Side-chain replacements in a nanobody against a Lingula retinol-binding protein

The surface covered by the nanobody on retinol-binding protein 1-like from Lingula unguis comprised a helix bearing lysines and nonpolar side chains, neighbouring strands, and the loops between them. All structures and effects on binding described here were computed, not measured.

Target sequence: MPCDFNGVWKHDKTENFDAFLDALGVNAAKRKIAAAITPVMEITQDGDKFVVNASGGPGGATKLEFTIGQEFESEMFGHKMKNKPSWDGNKLKMIMTPLGDLKGPIVITRVVQGDELNQRMEVGNVICTRIFKKQ

Starting nanobody: QVKLQQSGGGLVQPGGSLRLSCAASESGFEYYMIGWYRQAPGNQRELVATILFDGETDYADSVKGRFTISRDNAKNTVYLQMNNLEPGDTAVYYCNLFAVTPHGKELDYWGQGTQVTVSS

Co-folded model of the target and the binder:
Amino acid sequence: MPCDFNGVWKHDKTENFDAFLDALGVNAAKRKIAAAITPVMEITQDGDKFVVNASGGPGGATKLEFTIGQEFESEMFGHKMKNKPSWDGNKLKMIMTPLGDLKGPIVITRVVQGDELNQRMEVGNVICTRIFKKQ
Amino acid sequence: QVKLQQSGGGLVQPGGSLRLSCAASESGFEYYMIGWYRQAPGNQRELVATILFDGETDYADSVKGRFTISRDNAKNTVYLQMNNLEPGDTAVYYCNLFAVTPHGKELDYWGQGTQVTVSS
């Protein structure tokens, strides 16, 4: 296990989220709605298998499951996404490729450093960072 | 799943008033953008009013000054106060709740519709 993501992680801060969503092609109303969410993530990791339960937003707890090296589909802003999870050293890397009109690819890297989970999201030259604190 | 229960429609004379209600069964109501839409026979569904999670409102030109959208997050309910009604306001009115989850998934729920009829 290159990095231990297990735990409950509360959103602490975000930088450049609006610009990131704009670069994806998300309209202004949807960007404002998304920016209001301050999620809590419960991550269960068993080797390369992940279950991420996110709460603190609409629809109650929502679940994302994946295994490193196994592509899966998801939905983002009404668009189908093909997701490729991998390890990049001790960082969890997700390459998300839209199957529709949303801009991409999106590269997300996550790493745990002490009690912080650092999430970096990149599309084109635009970088958004999110910090979560372990509870 | 969010369940939406609409109420408050009916028959009214020109110049009258109605208040539409839309109650949601979902926790997290405060994260939704909420809209009222209407569809008259032979027409496409059109936006009437929206209210964001922060209280910001927007109205179609045809109802501006006559209709007021409001929300009560404690009761998970949105309202459309419709004053000075005209025959052109006759339509089925639908409430809509729209939000985005932390994973970026869209949540888009529609009420069952309520008939508003303005006639003498």
């Amino acid at each position: 296990m290159p990095c231990d993501f297990n735990g409950v992680w509360k959103h602490d801060k975000t930088e450049n989220f609006d610009a990131f969503l704009d670069a994806l092609g998300v309209n202004a109303a949807k960007r404002k709605i998304a920016a209001a969410i301050t999620p809590v993530m419960e991550i269960t990791q068993d080797g390369d298998k992940f279950v991420v339960n996110a709460s603190g937003g609409p629809g109650g707890a929502t679940k994302l499951e994946f295994t490193i090296g196994q592509e899966f589909e998801s939905e983002m802003f009404g668009h189908k996404m093909k997701n490729k999870p991998s390890w990049d050293g001790n960082k969890l890397k997700m390459i998300m490729t839209p199957l529709g009109d949303l801009k991409g690819p999106i590269v997300i890297t996550r790493v745990v450093q002490g009690d912080e989970l650092n999430q970096r999201m990149e599309v084109g030259n635009v970088i958004c960072t999110r910090i979560f604190k372990k509870q | 799943q969010v369940k939406l229960q609409q109420s408050g429609g009916g028959l009214v004379q020109p110049g009258g008033s109605l208040r539409l209600s839309c109650a949601a069964s979902e926790s997290g109501f405060e994260y939704y953008m909420i809209g009222w839409y209407r569809q008259a026979p032979g027409n496409q569904r059109e936006l009437v009013a929206t209210i964001l999670f922060d209280g910001e409102t927007d109205y179609a030109d045809s109802v501006k000054g006559r209709f007021t959208i409001s929300r009560d997050n404690a009761k998970n309910t949105v309202y459309l106060q419709m004053n000075n009604l005209e025959p052109g306001d006759t339509a089925v009115y639908y409430c809509n709740l729209f939000a985005v989850t932390p994973h970026g998934k869209e949540l888009d729920y529609w009420g069952q519709g309520t008939q508003v009829t303005v006639s003498s």

Residues were numbered sequentially along each chain, not by an antibody scheme. Each step made one replacement in the working design, the best nanobody up to that point.

The first step, L107->Y, changed a CDR3 leucine that rested against target P58. It was predicted to diminish binding and was dropped. The tyrosine only grazed target G59 and T62, suggesting that the larger ring could not reproduce the fit of leucine against the proline.

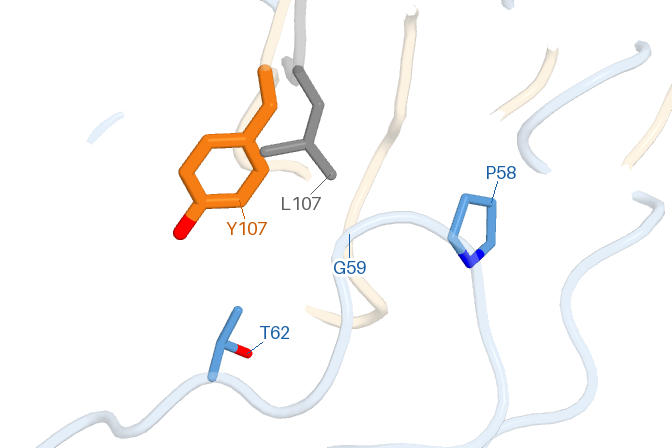
L107->Y, with the old side chain in gray, the new one in orange, and target P58, G59 and T62 in blue. In every panel, a dashed line is a polar contact in that particular model; a bond that most other predictions lack is treated as absent in the text.

T101->D altered a CDR3 threonine lying against target T62. Predicted binding was essentially unchanged, and threonine stayed. The aspartate made only marginal contact with target P58 and T62, so the original packing probably contributed little.

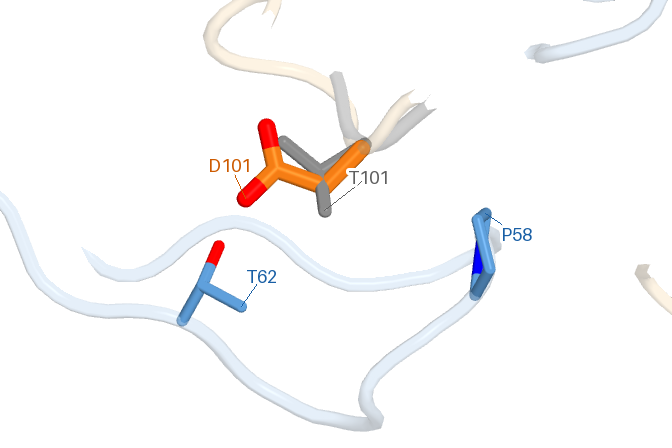
T101->D beside target P58 and T62.

P102->I replaced the CDR3 proline nestled among target I37, P39 and A54. The replacement was predicted to diminish binding greatly and was discarded. The complex could not be modelled reliably, leaving no new contacts to interpret. The loop may have needed the compact shape or backbone constraint of proline.

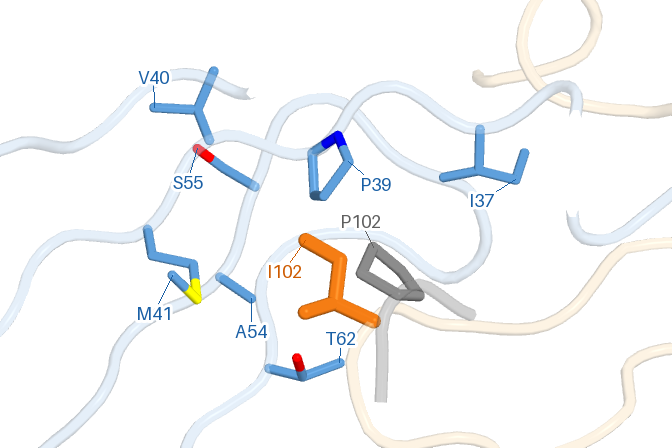
P102->I with surrounding target residues, including I37, P39 and A54.

In CDR1, Y31->E exchanged a tyrosine that hydrogen-bonded to the backbone of target G56 and lay along G56, G57 and P58. Modelled binding diminished, so tyrosine was retained. Glutamate still touched G57 and P58 but lost both interactions with G56, which may have accounted for the decline.

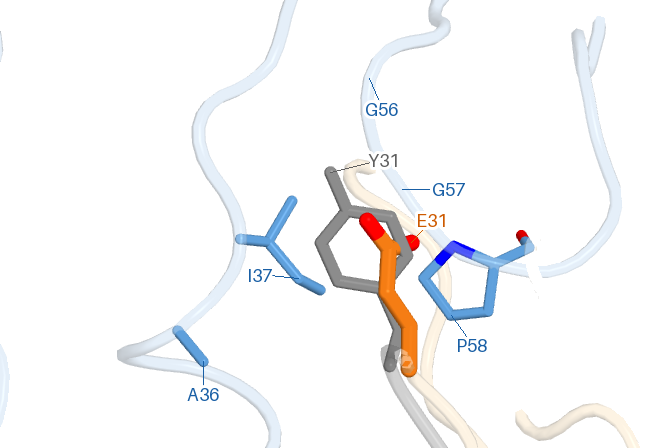
Y31->E near target A36, I37 and G56 to P58.

Y32->Q changed the adjacent CDR1 tyrosine, which leaned on target P58. This was predicted to boost binding and entered the working design. Glutamine merely brushed target I33, while binder P102 gained contact with target G57 and binder Y31 ceased to lie against target G56 to P58. These contacts did not readily explain the gain, although removing the ring may have let the loops settle more favourably.

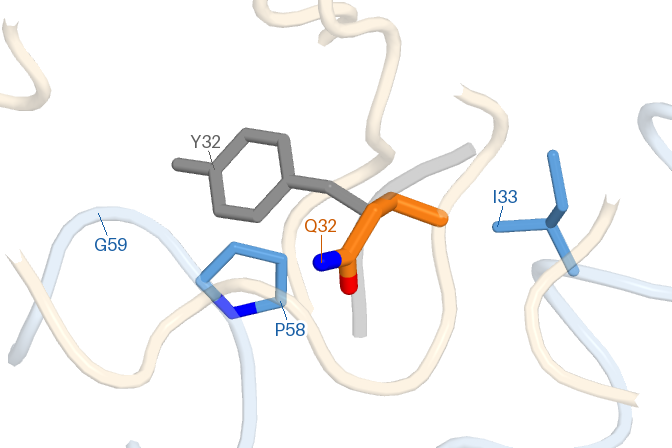
Y32->Q with target I33, P58 and G59.

In CDR2, F53->I replaced a phenylalanine that covered K32, I33 and A36 on the target helix. Predicted binding diminished, and the replacement was set aside. Isoleucine kept only a glancing contact with A36, probably because a shorter, branched side chain could not span the same stretch of helix.

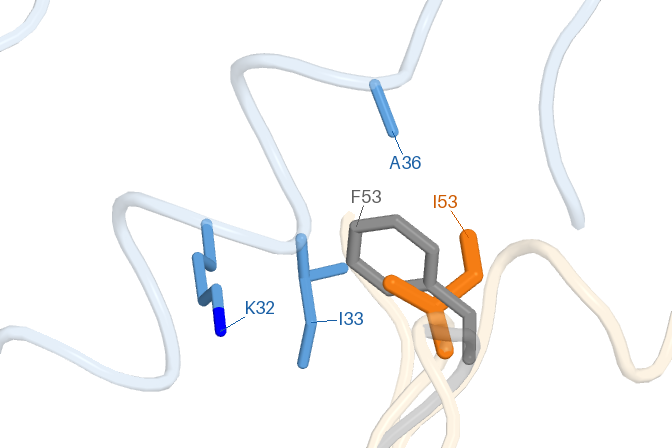
F53->I beside target K32, I33 and A36.

Q32->F put a ring in place of the CDR1 glutamine that lightly touched target I33. It was predicted to diminish binding, and glutamine remained. Phenylalanine met target P58 as the original tyrosine had, and binder E26 and Y31 regained hydrogen bonds to the backbone of target G59 and G56, respectively. Both aromatic residues thus appeared to hold CDR1 in a less favourable arrangement despite these contacts.

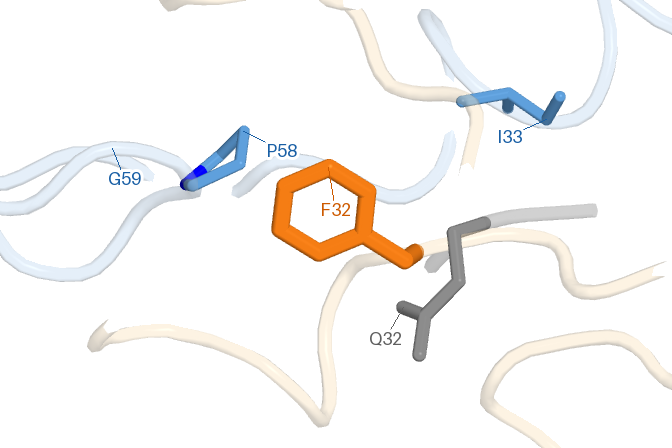
Q32->F with target I33, P58 and G59.

F53->L again changed the CDR2 phenylalanine lying across target K32, I33 and A36. Computed binding diminished, so phenylalanine was kept. Leucine found no consistent partner, although binder M33 gained contact with target I33. Together with the isoleucine result, this suggested that the helix needed a broad, flat ring and that hydrophobicity alone was insufficient.

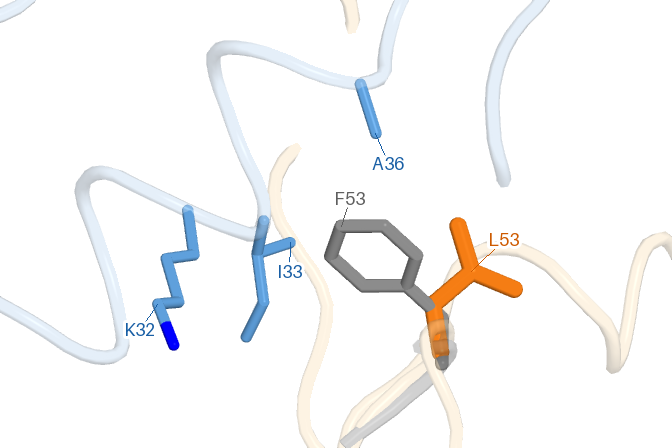
F53->L beside target K32, I33 and A36.

E106->P replaced a CDR3 glutamate that formed a salt bridge with target K30 and touched F77 and G78. The change was predicted to diminish binding and was not adopted. Proline lay against target E75 and G78, and binder L52 reached target A29, but the salt bridge was gone. Losing that charge pair was a likely cause, possibly compounded by a stiffer backbone.

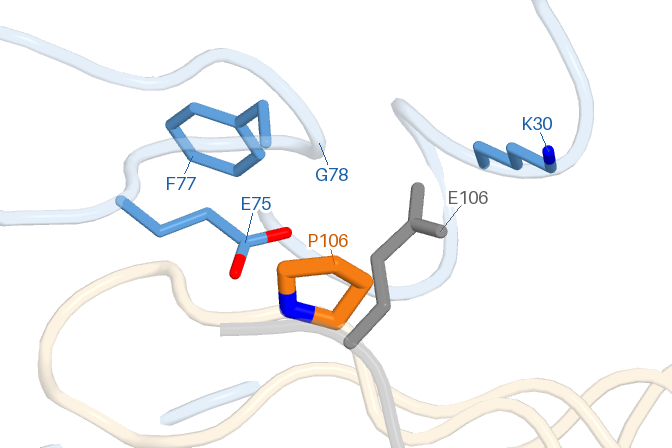
E106->P among target K30, E75, F77 and G78.

F98->L altered the CDR3 phenylalanine in contact with target K30 and I33. Predicted binding held about level, and the working design stayed as it was. Leucine kept K30 but lost I33, while binder E106 added packing against target K30, perhaps offsetting the loss.

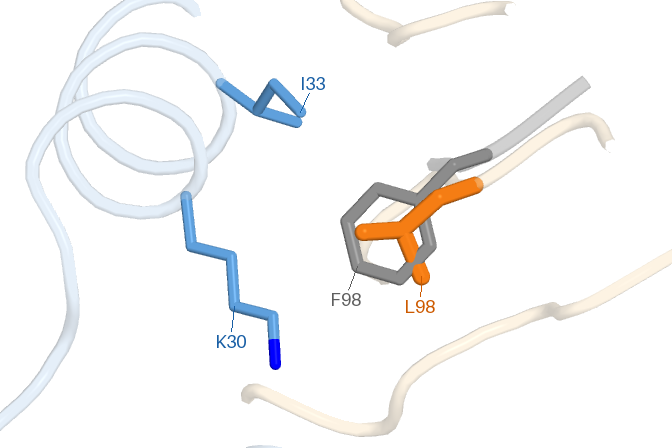
F98->L next to target K30 and I33.

D54->G removed the side chain of a CDR2 aspartate that was salt-bridged to target K32. Modelled binding diminished, and aspartate was retained. Glycine made no lasting contact, and binder F53 lost its hold on target K32 and I33. New contacts from binder Y31 to target P58 and from binder M33 to target I33 evidently did not compensate. The aspartate probably both paired with the lysine and helped position the neighbouring ring.

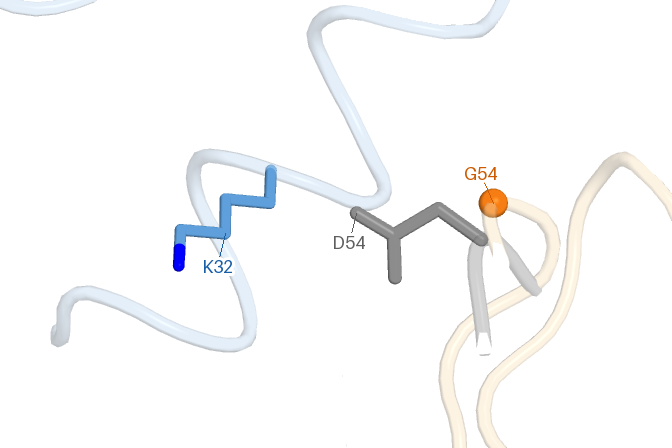
D54->G with target K32.

P102->L revisited the CDR3 proline, which by then touched target I37, A54 and G57. The replacement was predicted to diminish binding and was rejected. Leucine kept those partners and added target P39 and S55, but binder V100 lost target I33. Since isoleucine had also fared poorly, extra bulk or the loss of the proline ring probably disturbed the seating of the loop.

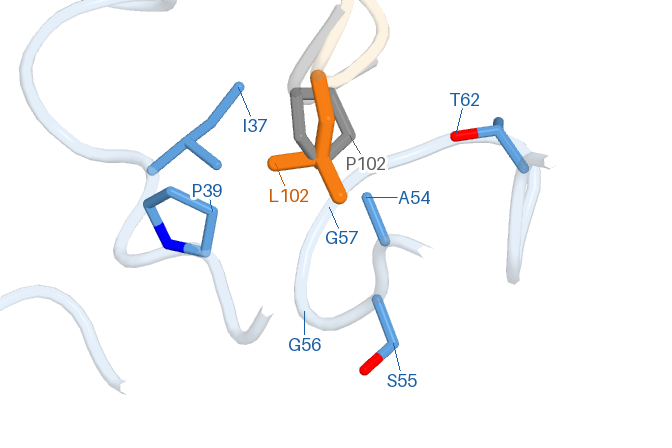
P102->L among target residues including I37, P39, A54, S55 and G57.

Y31->W enlarged the CDR1 tyrosine, which now rested on target A36. No appreciable change in binding was predicted, and tyrosine stayed. Tryptophan had no persistent target contact, suggesting that this position mattered less once Q32 was present in the binder.

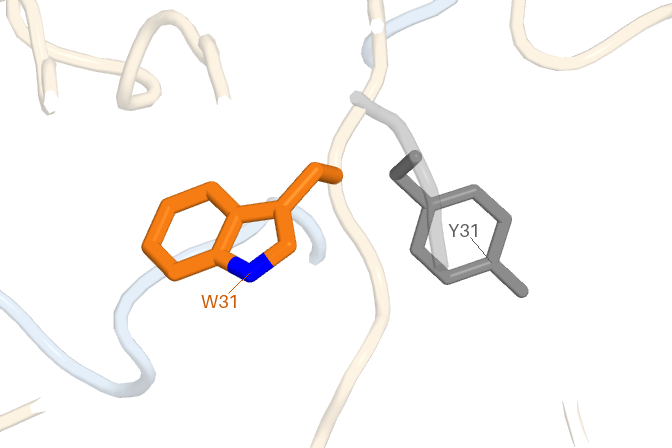
Y31->W, with the old binder superimposed on the new pose and no target residue near enough to draw.

F98->Y added a hydroxyl to the CDR3 ring that sat against target K30 and I33. It was predicted to boost binding and was carried forward. Tyrosine kept both partners, binder L52 gained target A29, binder V100 shifted from target I33 to A34, and binder E106 lost target G78. No hydrogen bond from the hydroxyl to the target was seen, so the benefit may have come from a small repositioning along the helix.

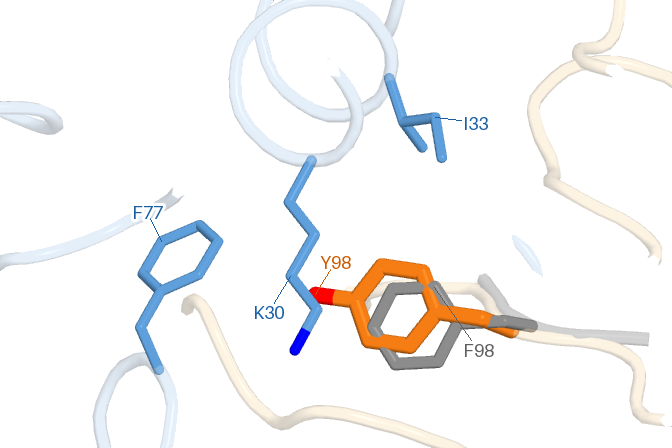
F98->Y with target K30, I33 and F77.

G104->I gave a side chain to the CDR3 glycine whose backbone hydrogen-bonded to that of target F77. Predicted binding diminished, and glycine was kept. Isoleucine preserved the bond and touched target M76 and F77. Binder K105 and E106 gained target E75 and G78, respectively, while binder P102 traded target P39 for S55. The added bulk may have displaced the loop tip or restricted a conformation open to glycine.

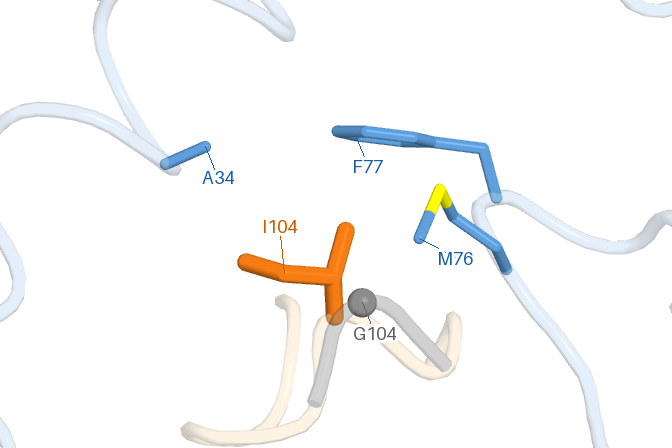
G104->I near target A34, M76 and F77.

The best design overall carried Y32->Q + F98->Y, which together were predicted to boost binding greatly over the starting nanobody. Its interface was modelled with confidence.

Final nanobody: QVKLQQSGGGLVQPGGSLRLSCAASESGFEYQMIGWYRQAPGNQRELVATILFDGETDYADSVKGRFTISRDNAKNTVYLQMNNLEPGDTAVYYCNLYAVTPHGKELDYWGQGTQVTVSS

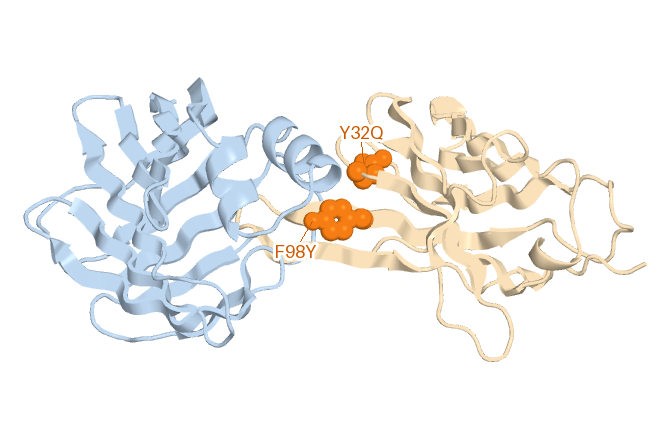
The whole final complex, with the target in pale blue, the binder in pale orange, and the side chains from Y32->Q + F98->Y as orange spheres.

Against the target helix, the predictions favoured aromatic rings flanked by acidic side chains: binder F53 across target K32, I33 and A36, binder Y98 against target K30 and I33, and salt bridges from binder D54 and E106 to target K32 and K30, respectively. Binder E56 also paired with target K32, but was not varied. In CDR3 they favoured compact P102 beside target P39 and A54, G104 at the backbone bond to target F77, and L107 on target P58. In CDR1 they preferred glutamine to an aromatic ring at position 32. They disfavoured aliphatic replacements at binder position 53, removal of either tested salt bridge, and added bulk at 102, 104 or 107, even where that bulk created more contacts.